User: How does a small helical binder grip a sheet where greasy side chains lie among charged ones? It has to cover the former without leaving the latter buried and unpaired. The target is the ATP synthase epsilon chain from the Bacteroidota/Chlorobiota group.

Target: MEQEKILDVEIVTPQMVIYEGKAQSVSVPGSKSPFQILNNHAPIVSTLDVGLTKIVDESGKLLLFATGSGFTEVHRNKISILVESAFDSAELNSEEIRSELAKAKELFKAQKTAEYEMAVLEIENKLKVAEKARN

Starting minibinder: QKDKEIAIKIIEQFRELVEIVEEIKNDDDDDDDDEEEEIDKEDVLELLKFKLRILKRYHDLTDEEKEEIQSIFNKAEKIILQ

Predicted structure:
Amino acid sequence: MEQEKILDVEIVTPQMVIYEGKAQSVSVPGSKSPFQILNNHAPIVSTLDVGLTKIVDESGKLLLFATGSGFTEVHRNKISILVESAFDSAELNSEEIRSELAKAKELFKAQKTAEYEMAVLEIENKLKVAEKARN
Amino acid sequence: QKDKEIAIKIIEQFRELVEIVEEIKNDDDDDDDDEEEEIDKEDVLELLKFKLRILKRYHDLTDEEKEEIQSIFNKAEKIILQ
Repeated sequence: MEQEKILDVEIVTPQMVIYEGKAQSVSVPGSKSPFQILNNHAPIVSTLDVGLTKIVDESGKLLLFATGSGFTEVHRNKISILVESAFDSAELNSEEIRSELAKAKELFKAQKTAEYEMAVLEIENKLKVAEKARN
Repeated sequence: QKDKEIAIKIIEQFRELVEIVEEIKNDDDDDDDDEEEEIDKEDVLELLKFKLRILKRYHDLTDEEKEEIQSIFNKAEKIILQ
């Protein structure tokens, strides 16, 4: 009974492992729409957009992450989330993010590159996740 | 170090993805029984390309490891594009 609900989850960026643990469920920002992964989910490889990743851990605690673009890979109750960036909401400071966002928006206004546009989207996402975690 | 640990994880995922791709190709007797969560070959190729881009950031890979990674990618790409 208890074993049927447990997923092995990791969130990995090119630089480090952000999360590694067991979970009851994981919700990811799939490119078409957000979706939830539960125990015994069929194998899937899906692209992820910049968004919110939620983990309900083994104790039922809700963990929120601001994640960049990437992929999720699900096989045999193991979930690998491989993303360009990931930030634990507990480490996010809304005031610092608002300052960061203002600077990123100025850069994008001055030079409209895809890189600067993505930076704005990622920082906006960090702010949304930080605000959601406070509630 | 920790950089090498990430590279090792990605290489393992490479091998697992190829096994999944081979399983999809060999499943020809269940022609009317669609898996709801079937893996999209195009998404697998894009994931492999993403992993390859990450691995190129690591200068500590041996020549043997680099050759293995390229061989695995070429095999998967060939299967997907058939």

Model: The binder lays its first two helices and a loop across that sheet, meeting the target's Val45, Phe71 and Leu82 with nonpolar groups and its Glu10, Glu73 and Glu84 with basic ones. All structures and binding effects here are computer predictions, not laboratory measurements. Substitutions are always in the binder, and the partners they touch belong to the target.

User: The first trial changes glutamate 37 to aspartate and isoleucine 54 to valine. What happens?

Model: Glu37 touches the target's Ala42, and Ile54 meets Pro14 and Leu82. The pair is predicted to be neutral, so the starting design remains the incumbent. The pose shifts and the shorter side chains keep only Pro14, but new contacts elsewhere may compensate.

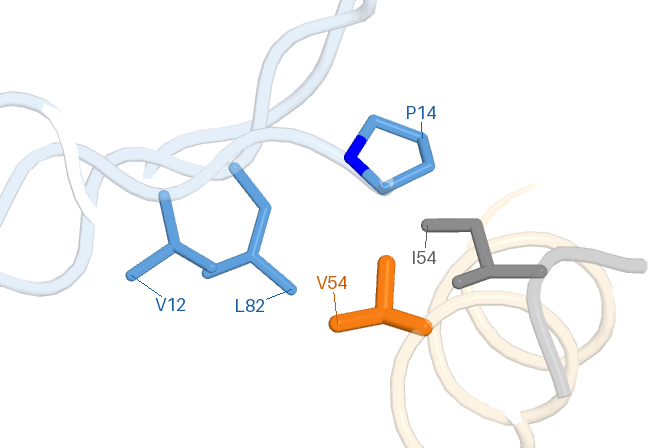
Isoleucine 54 to valine near Pro14 and Leu82, with the old side chain gray, the new one orange and target residues blue. Only one of the repeated predictions is pictured each time, with dashes for its possible hydrogen bonds; the text counts only contacts that most of the models share.

User: What about glutamine 13 to arginine with leucine 47 to alanine?

Model: Gln13 hydrogen-bonds to Ser80, while Leu47 lies against Val45 and Phe71. This design ranks higher and becomes the incumbent. Arg13 forms a salt bridge with Glu10, Ala47 keeps Phe71, and the binder's Glu16 gains a hydrogen bond to His75. The added charge pairing plausibly helps, though neither substitution is isolated.

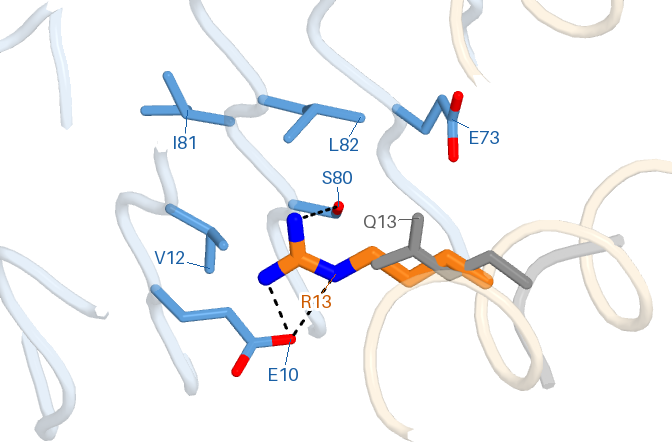
Glutamine 13 to arginine, with the target's Glu10 and Ser80.

User: And arginine 13 to phenylalanine with tyrosine 58 to phenylalanine?

Model: Arg13 pairs with Glu10, and Tyr58 hydrogen-bonds to the backbone of Pro14. Predicted binding is weaker. Phe13 rests on Glu10, Val12 and Ser80 but cannot balance the acid's charge, a likely cost. Phe58, lacking the hydroxyl, only grazes Pro14.

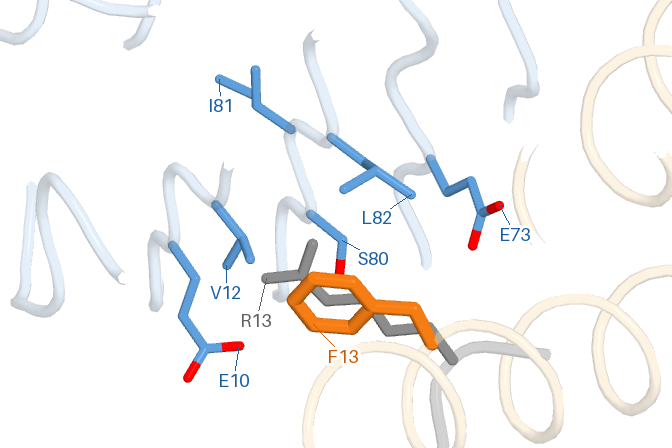
Arginine 13 to phenylalanine, with the target's Glu10, Val12 and Ser80.

User: Next come leucine 17 to isoleucine and isoleucine 54 to phenylalanine.

Model: Leu17 touches Glu73, and Ile54 sits between Pro14 and Leu82. The variant ranks far lower, and the model cannot place it reliably. Branching near the backbone at 17 or a bulky ring at 54 might spoil the fit, but there are no contacts to judge by.

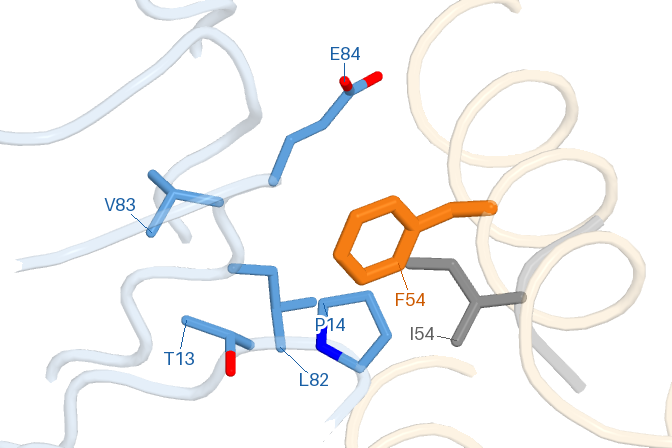
Isoleucine 54 to phenylalanine, with the target's Pro14 and Leu82.

User: How do lysine 9 to arginine and glutamate 22 to glutamine fare?

Model: Lys9 bridges Glu10 and Glu20 and touches Val17; Glu22 has no lasting partner. The result is expected to be a stronger binder and is the new incumbent. Arg9 keeps those partners and adds Val12, while Gln22 stays clear. Arginine's broad, flat tip may suit this mixed patch, although removing a negative charge could also help.

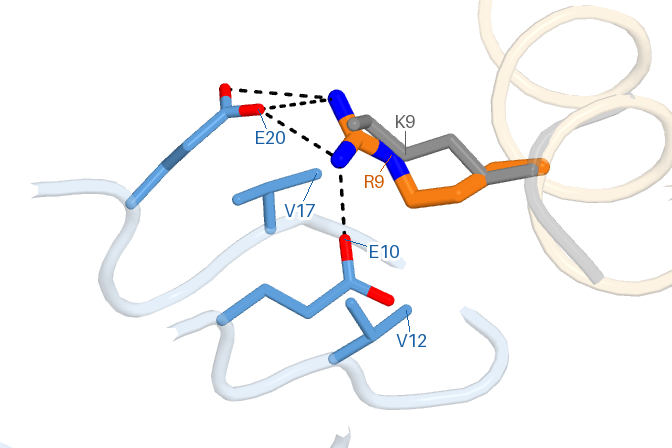
Lysine 9 to arginine, with the target's Glu10, Val12, Val17 and Glu20.

User: What of isoleucine 6 to leucine with lysine 51 to serine?

Model: Ile6 contacts Met16, and Lys51 forms a salt bridge with Glu73. Together the substitutions are predicted to be deleterious. Leu6 adds Gln15, but Ser51 only brushes Phe71 and Leu82. The target's Glu73 loses its partner and has the binder's Glu16 nearby, so repulsion may contribute.

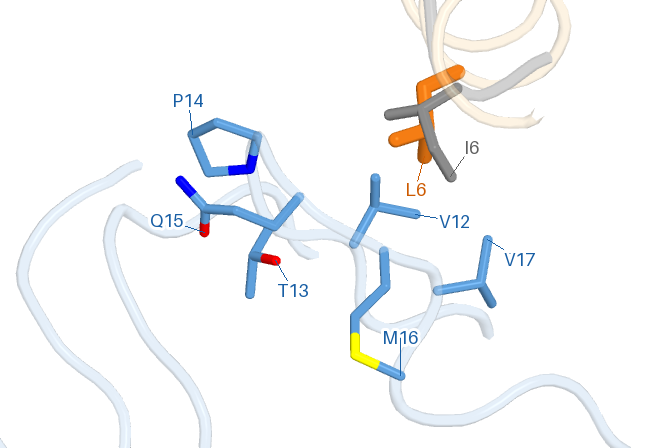
Isoleucine 6 to leucine, with the target's Gln15 and Met16.

User: Suppose we take glutamate 16 to valine and phenylalanine 73 to tyrosine.

Model: Neither binder residue has a steady target contact in this incumbent. The ranking is essentially unchanged, and the incumbent stays. Val16 just skims His75 and Tyr73 remains off the interface, so little seems to be lost or gained.

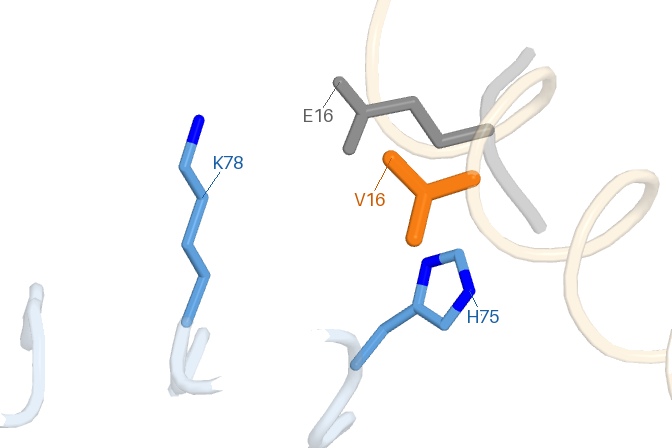
Glutamate 16 to valine, with the target's His75 and Lys78.

User: Then tyrosine 58 to phenylalanine with alanine 76 to glycine?

Model: Tyr58 donates its hydrogen bond to Pro14's backbone; Ala76, in the third helix, has no target partner. Predicted binding is stronger, and both substitutions are carried forward. Phe58 lies against Pro14, a good nonpolar match, while Gly76 stays clear. Elsewhere, the binder's Glu16 and Glu23 gain salt bridges to Lys78 and Arg76, and its Leu17 reaches Val45. The gain may come from this wider settling, with credit unassigned.

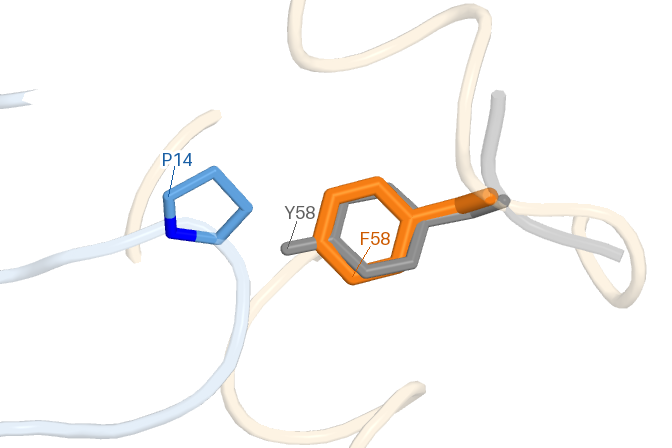
Tyrosine 58 to phenylalanine, beside the target's Pro14.

User: What does glutamate 16 to valine do alongside isoleucine 79 to tyrosine?

Model: Glu16 now pairs with Lys78, whereas Ile79 is away from the target. This variant ranks lower. Neither new residue holds a contact. Valine may cost more here than before because there is now a salt bridge to lose, though Tyr79 could also matter.

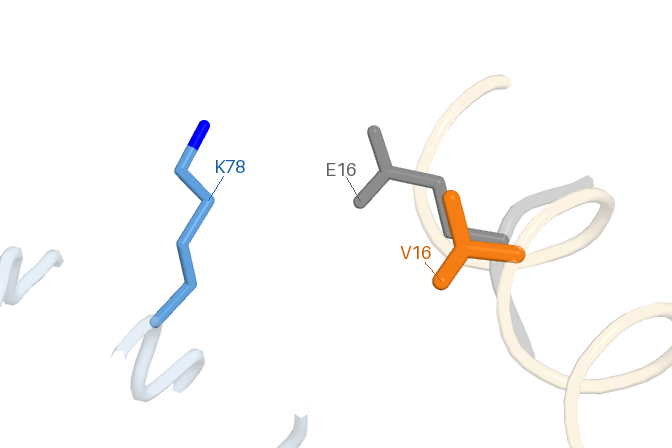
Glutamate 16 to valine, beside the target's Lys78.

User: And isoleucine 6 to leucine combined with glutamate 16 to valine?

Model: Ile6 touches Pro14 and Met16, and Glu16 has its Lys78 bridge. A weaker binder is expected. Leu6 adds Gln15, but Val16 scarcely reaches His75 and the binder's Phe58 leaves Pro14. The lost bridge is again a suspect, as is leucine, present in both lower-ranking variants at position 6.

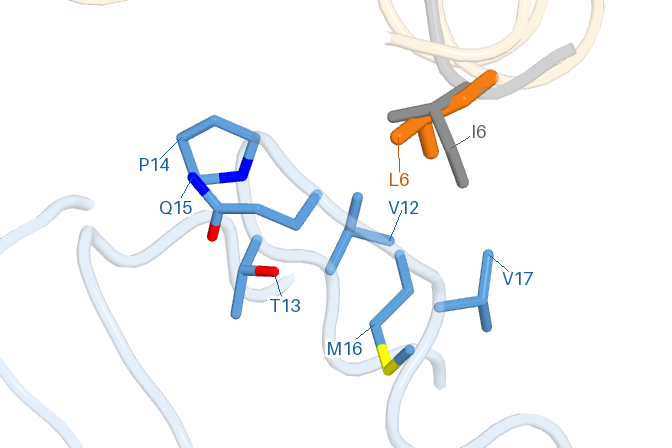
Isoleucine 6 to leucine, with the target's Pro14, Gln15 and Met16.

User: What follows from arginine 9 to methionine with valine 44 to tyrosine?

Model: Arg9 bridges Glu10 and Glu20 while covering Val12 and Val17; Val44 meets the target's Val45. Predicted binding is much weaker. Met9 keeps the valines but cannot pair with the acids, and Tyr44 loses its hold on the target. Either loss could be responsible.

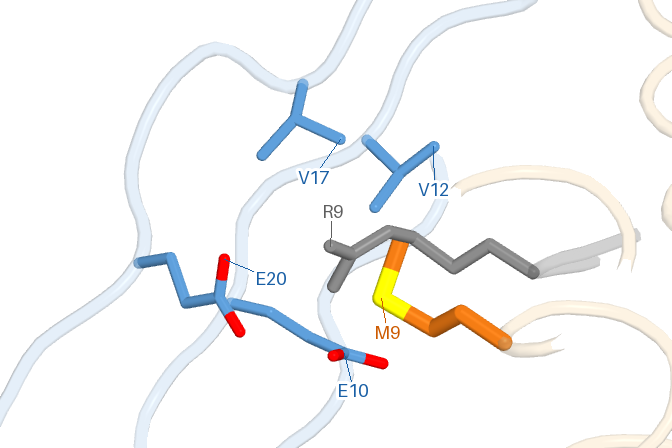
Arginine 9 to methionine, with the target's Glu10, Val12, Val17 and Glu20.

User: How about lysine 51 to serine with lysine 56 to methionine?

Model: Lys51 pairs with Glu73, and Lys56 has no steady partner. The design ranks about level with the incumbent, which is retained. Ser51 makes only glancing contacts and Met56 none, while the binder's Glu16 trades Lys78 for a hydrogen bond to His75. The Glu73 bridge therefore looks dispensable, which shifts suspicion for the earlier Ser51 result toward Leu6.

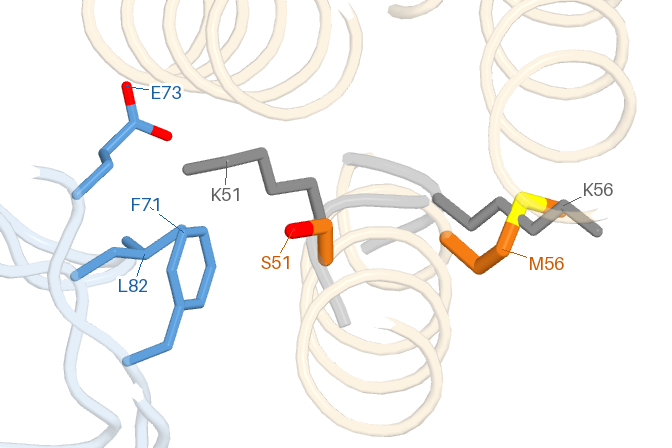
Lysine 51 to serine and lysine 56 to methionine, with the target's Phe71, Glu73 and Leu82.

User: What if arginine 9 to methionine accompanies glutamate 16 to threonine?

Model: Arg9 holds Glu10 and Glu20, and Glu16 holds Lys78. The combination is predicted to be strongly deleterious. Met9 again keeps only the valines, and Thr16 hardly reaches Glu73. Both Met9 variants fall steeply, suggesting that nonpolar contact cannot replace the positive charge there.

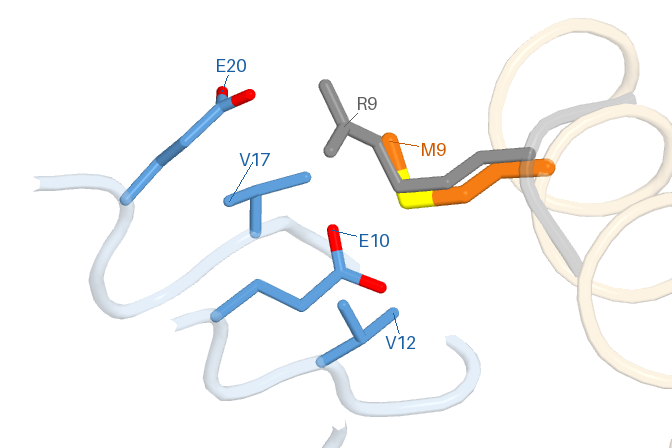
Arginine 9 to methionine, near the target's Glu10 and Glu20.

User: Now isoleucine 20 to glutamine and phenylalanine 50 to leucine?

Model: Ile20 leans on His75, and Phe50 spreads over Gly70, Phe71, Leu82 and Glu84. The variant ranks far lower, with no dependable binding arrangement. A smaller side chain at 50 and a polar one at 20 could each weaken the packing, but that is conjecture.

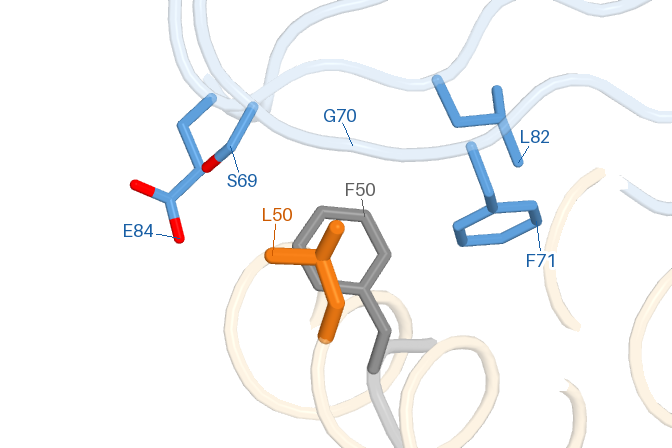
Phenylalanine 50 to leucine, with the target's Gly70, Phe71, Leu82 and Glu84.

User: And arginine 9 to tryptophan with leucine 17 to lysine?

Model: Arg9 serves the Glu10 and Glu20 patch, while Leu17 touches Val45 and Glu73. This is expected to be a much weaker binder, and its placement is uncertain. Tryptophan cannot form salt bridges, and lysine might put a charge against Val45, though no reliable contacts support either explanation.

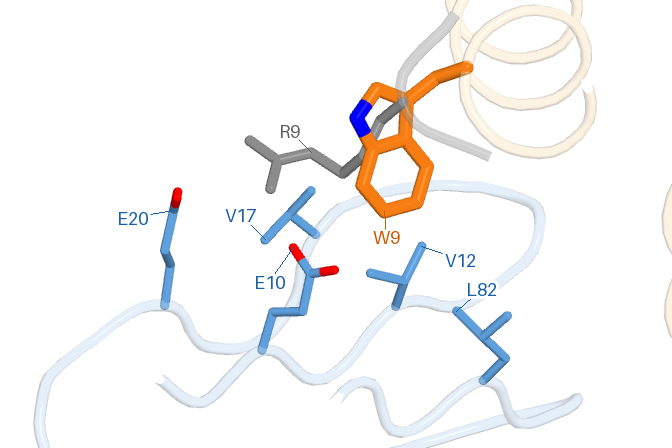
Arginine 9 to tryptophan, with the target's Glu10, Val12, Val17 and Glu20.

User: What about arginine 13 to histidine with leucine 17 to phenylalanine?

Model: Arg13 pairs with Glu10 but also lies near the like-charged Lys78; Leu17 meets Val45 and Glu73. Predicted binding weakens. Phe17 keeps both partners, while His13 offers Glu10 a hydrogen bond in place of the bridge. Histidine is mostly uncharged, so this result, like that for Phe13, suggests that charge matters here.

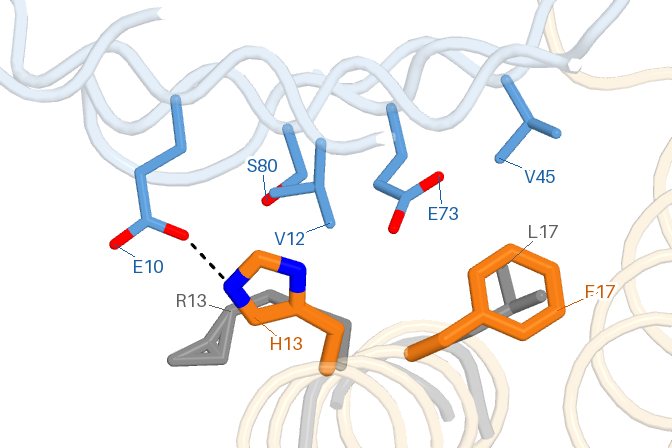
Arginine 13 to histidine and leucine 17 to phenylalanine, with the target's Glu10, Val45 and Glu73.

User: How does phenylalanine 50 to leucine go with arginine 57 to glutamate?

Model: Phe50 covers the patch around Phe71 and Leu82, and Arg57 bridges to Glu84. The design ranks much lower. Leu50 retains only Phe71, and Glu57 has no steady contact. Reduced coverage and a reversed charge near Glu84 probably both hurt.

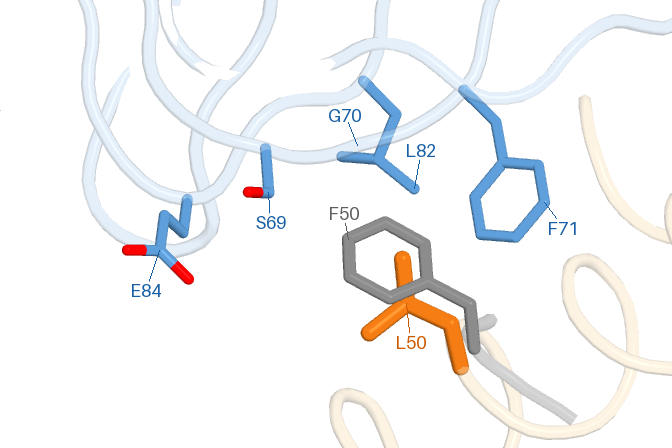
Phenylalanine 50 to leucine, with the target's Phe71, Leu82 and Glu84.

User: And glutamate 46 to tyrosine with phenylalanine 50 to methionine?

Model: Both original residues touch Phe71, with Phe50 also reaching Gly70, Leu82 and Glu84. The pair is predicted to be highly deleterious. Yet Tyr46 adds Thr47 and Gly70, and Met50 keeps the ring's partners and adds Val83, so these contacts do not explain the drop. Flexible methionine may fit less snugly, and the binder's Glu16 and Arg57 both lose their salt bridges.

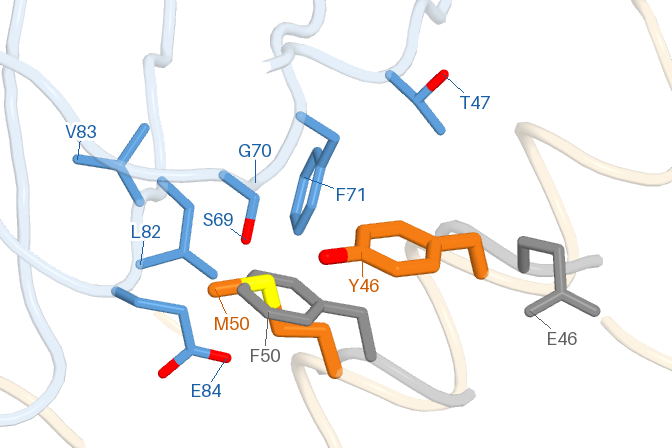
Glutamate 46 to tyrosine and phenylalanine 50 to methionine, with the target's Thr47, Gly70, Phe71 and Leu82.

User: Which design is best overall, and what does this target want?

Model: The best is the incumbent from the eighth trial, carrying Arg9, Arg13, Gln22, Ala47, Phe58 and Gly76. It ranks far higher than the start, and its interface is predicted with confidence.

Final design: QKDKEIAIRIIERFRELVEIVQEIKNDDDDDDDDEEEEIDKEDVLEALKFKLRILKRFHDLTDEEKEEIQSIFNKGEKIILQ

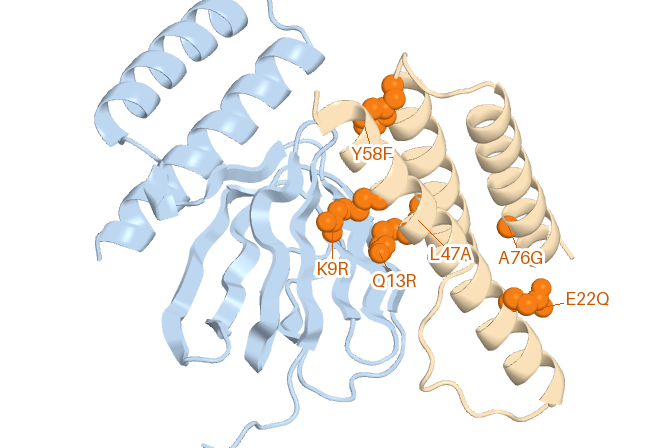
The final complex, with the target pale blue, the binder pale orange and side chains that differ from the start as orange spheres.

The predictions favor a nonpolar center edged with complementary charges. At the center, they favor an aromatic ring at binder position 50 over the target's Phe71 and Leu82, since every replacement tried ranks far lower. Around it, the binder's Ile10 covers Leu82, its Leu17, Ile39 and Val44 cover Val45, and its Ile6, Ile54 and Phe58 gather on Pro14. A small alanine suffices at 47.

At the edges, they favor arginines at binder positions 9 and 13 for the target's Glu10, with Arg9 also serving Glu20, and a positive residue at 57 for Glu84. The binder's Glu16 and Glu23 complement the target's Lys78 and Arg76, while its Lys51 appears more negotiable.

The predictions argue against removing the charge at 9 or 13, replacing the ring at 50, using leucine at 6, or putting large aromatics at 44 or 54. Because substitutions come in pairs, these preferences are inferences, firmest where a pattern recurs with different partners.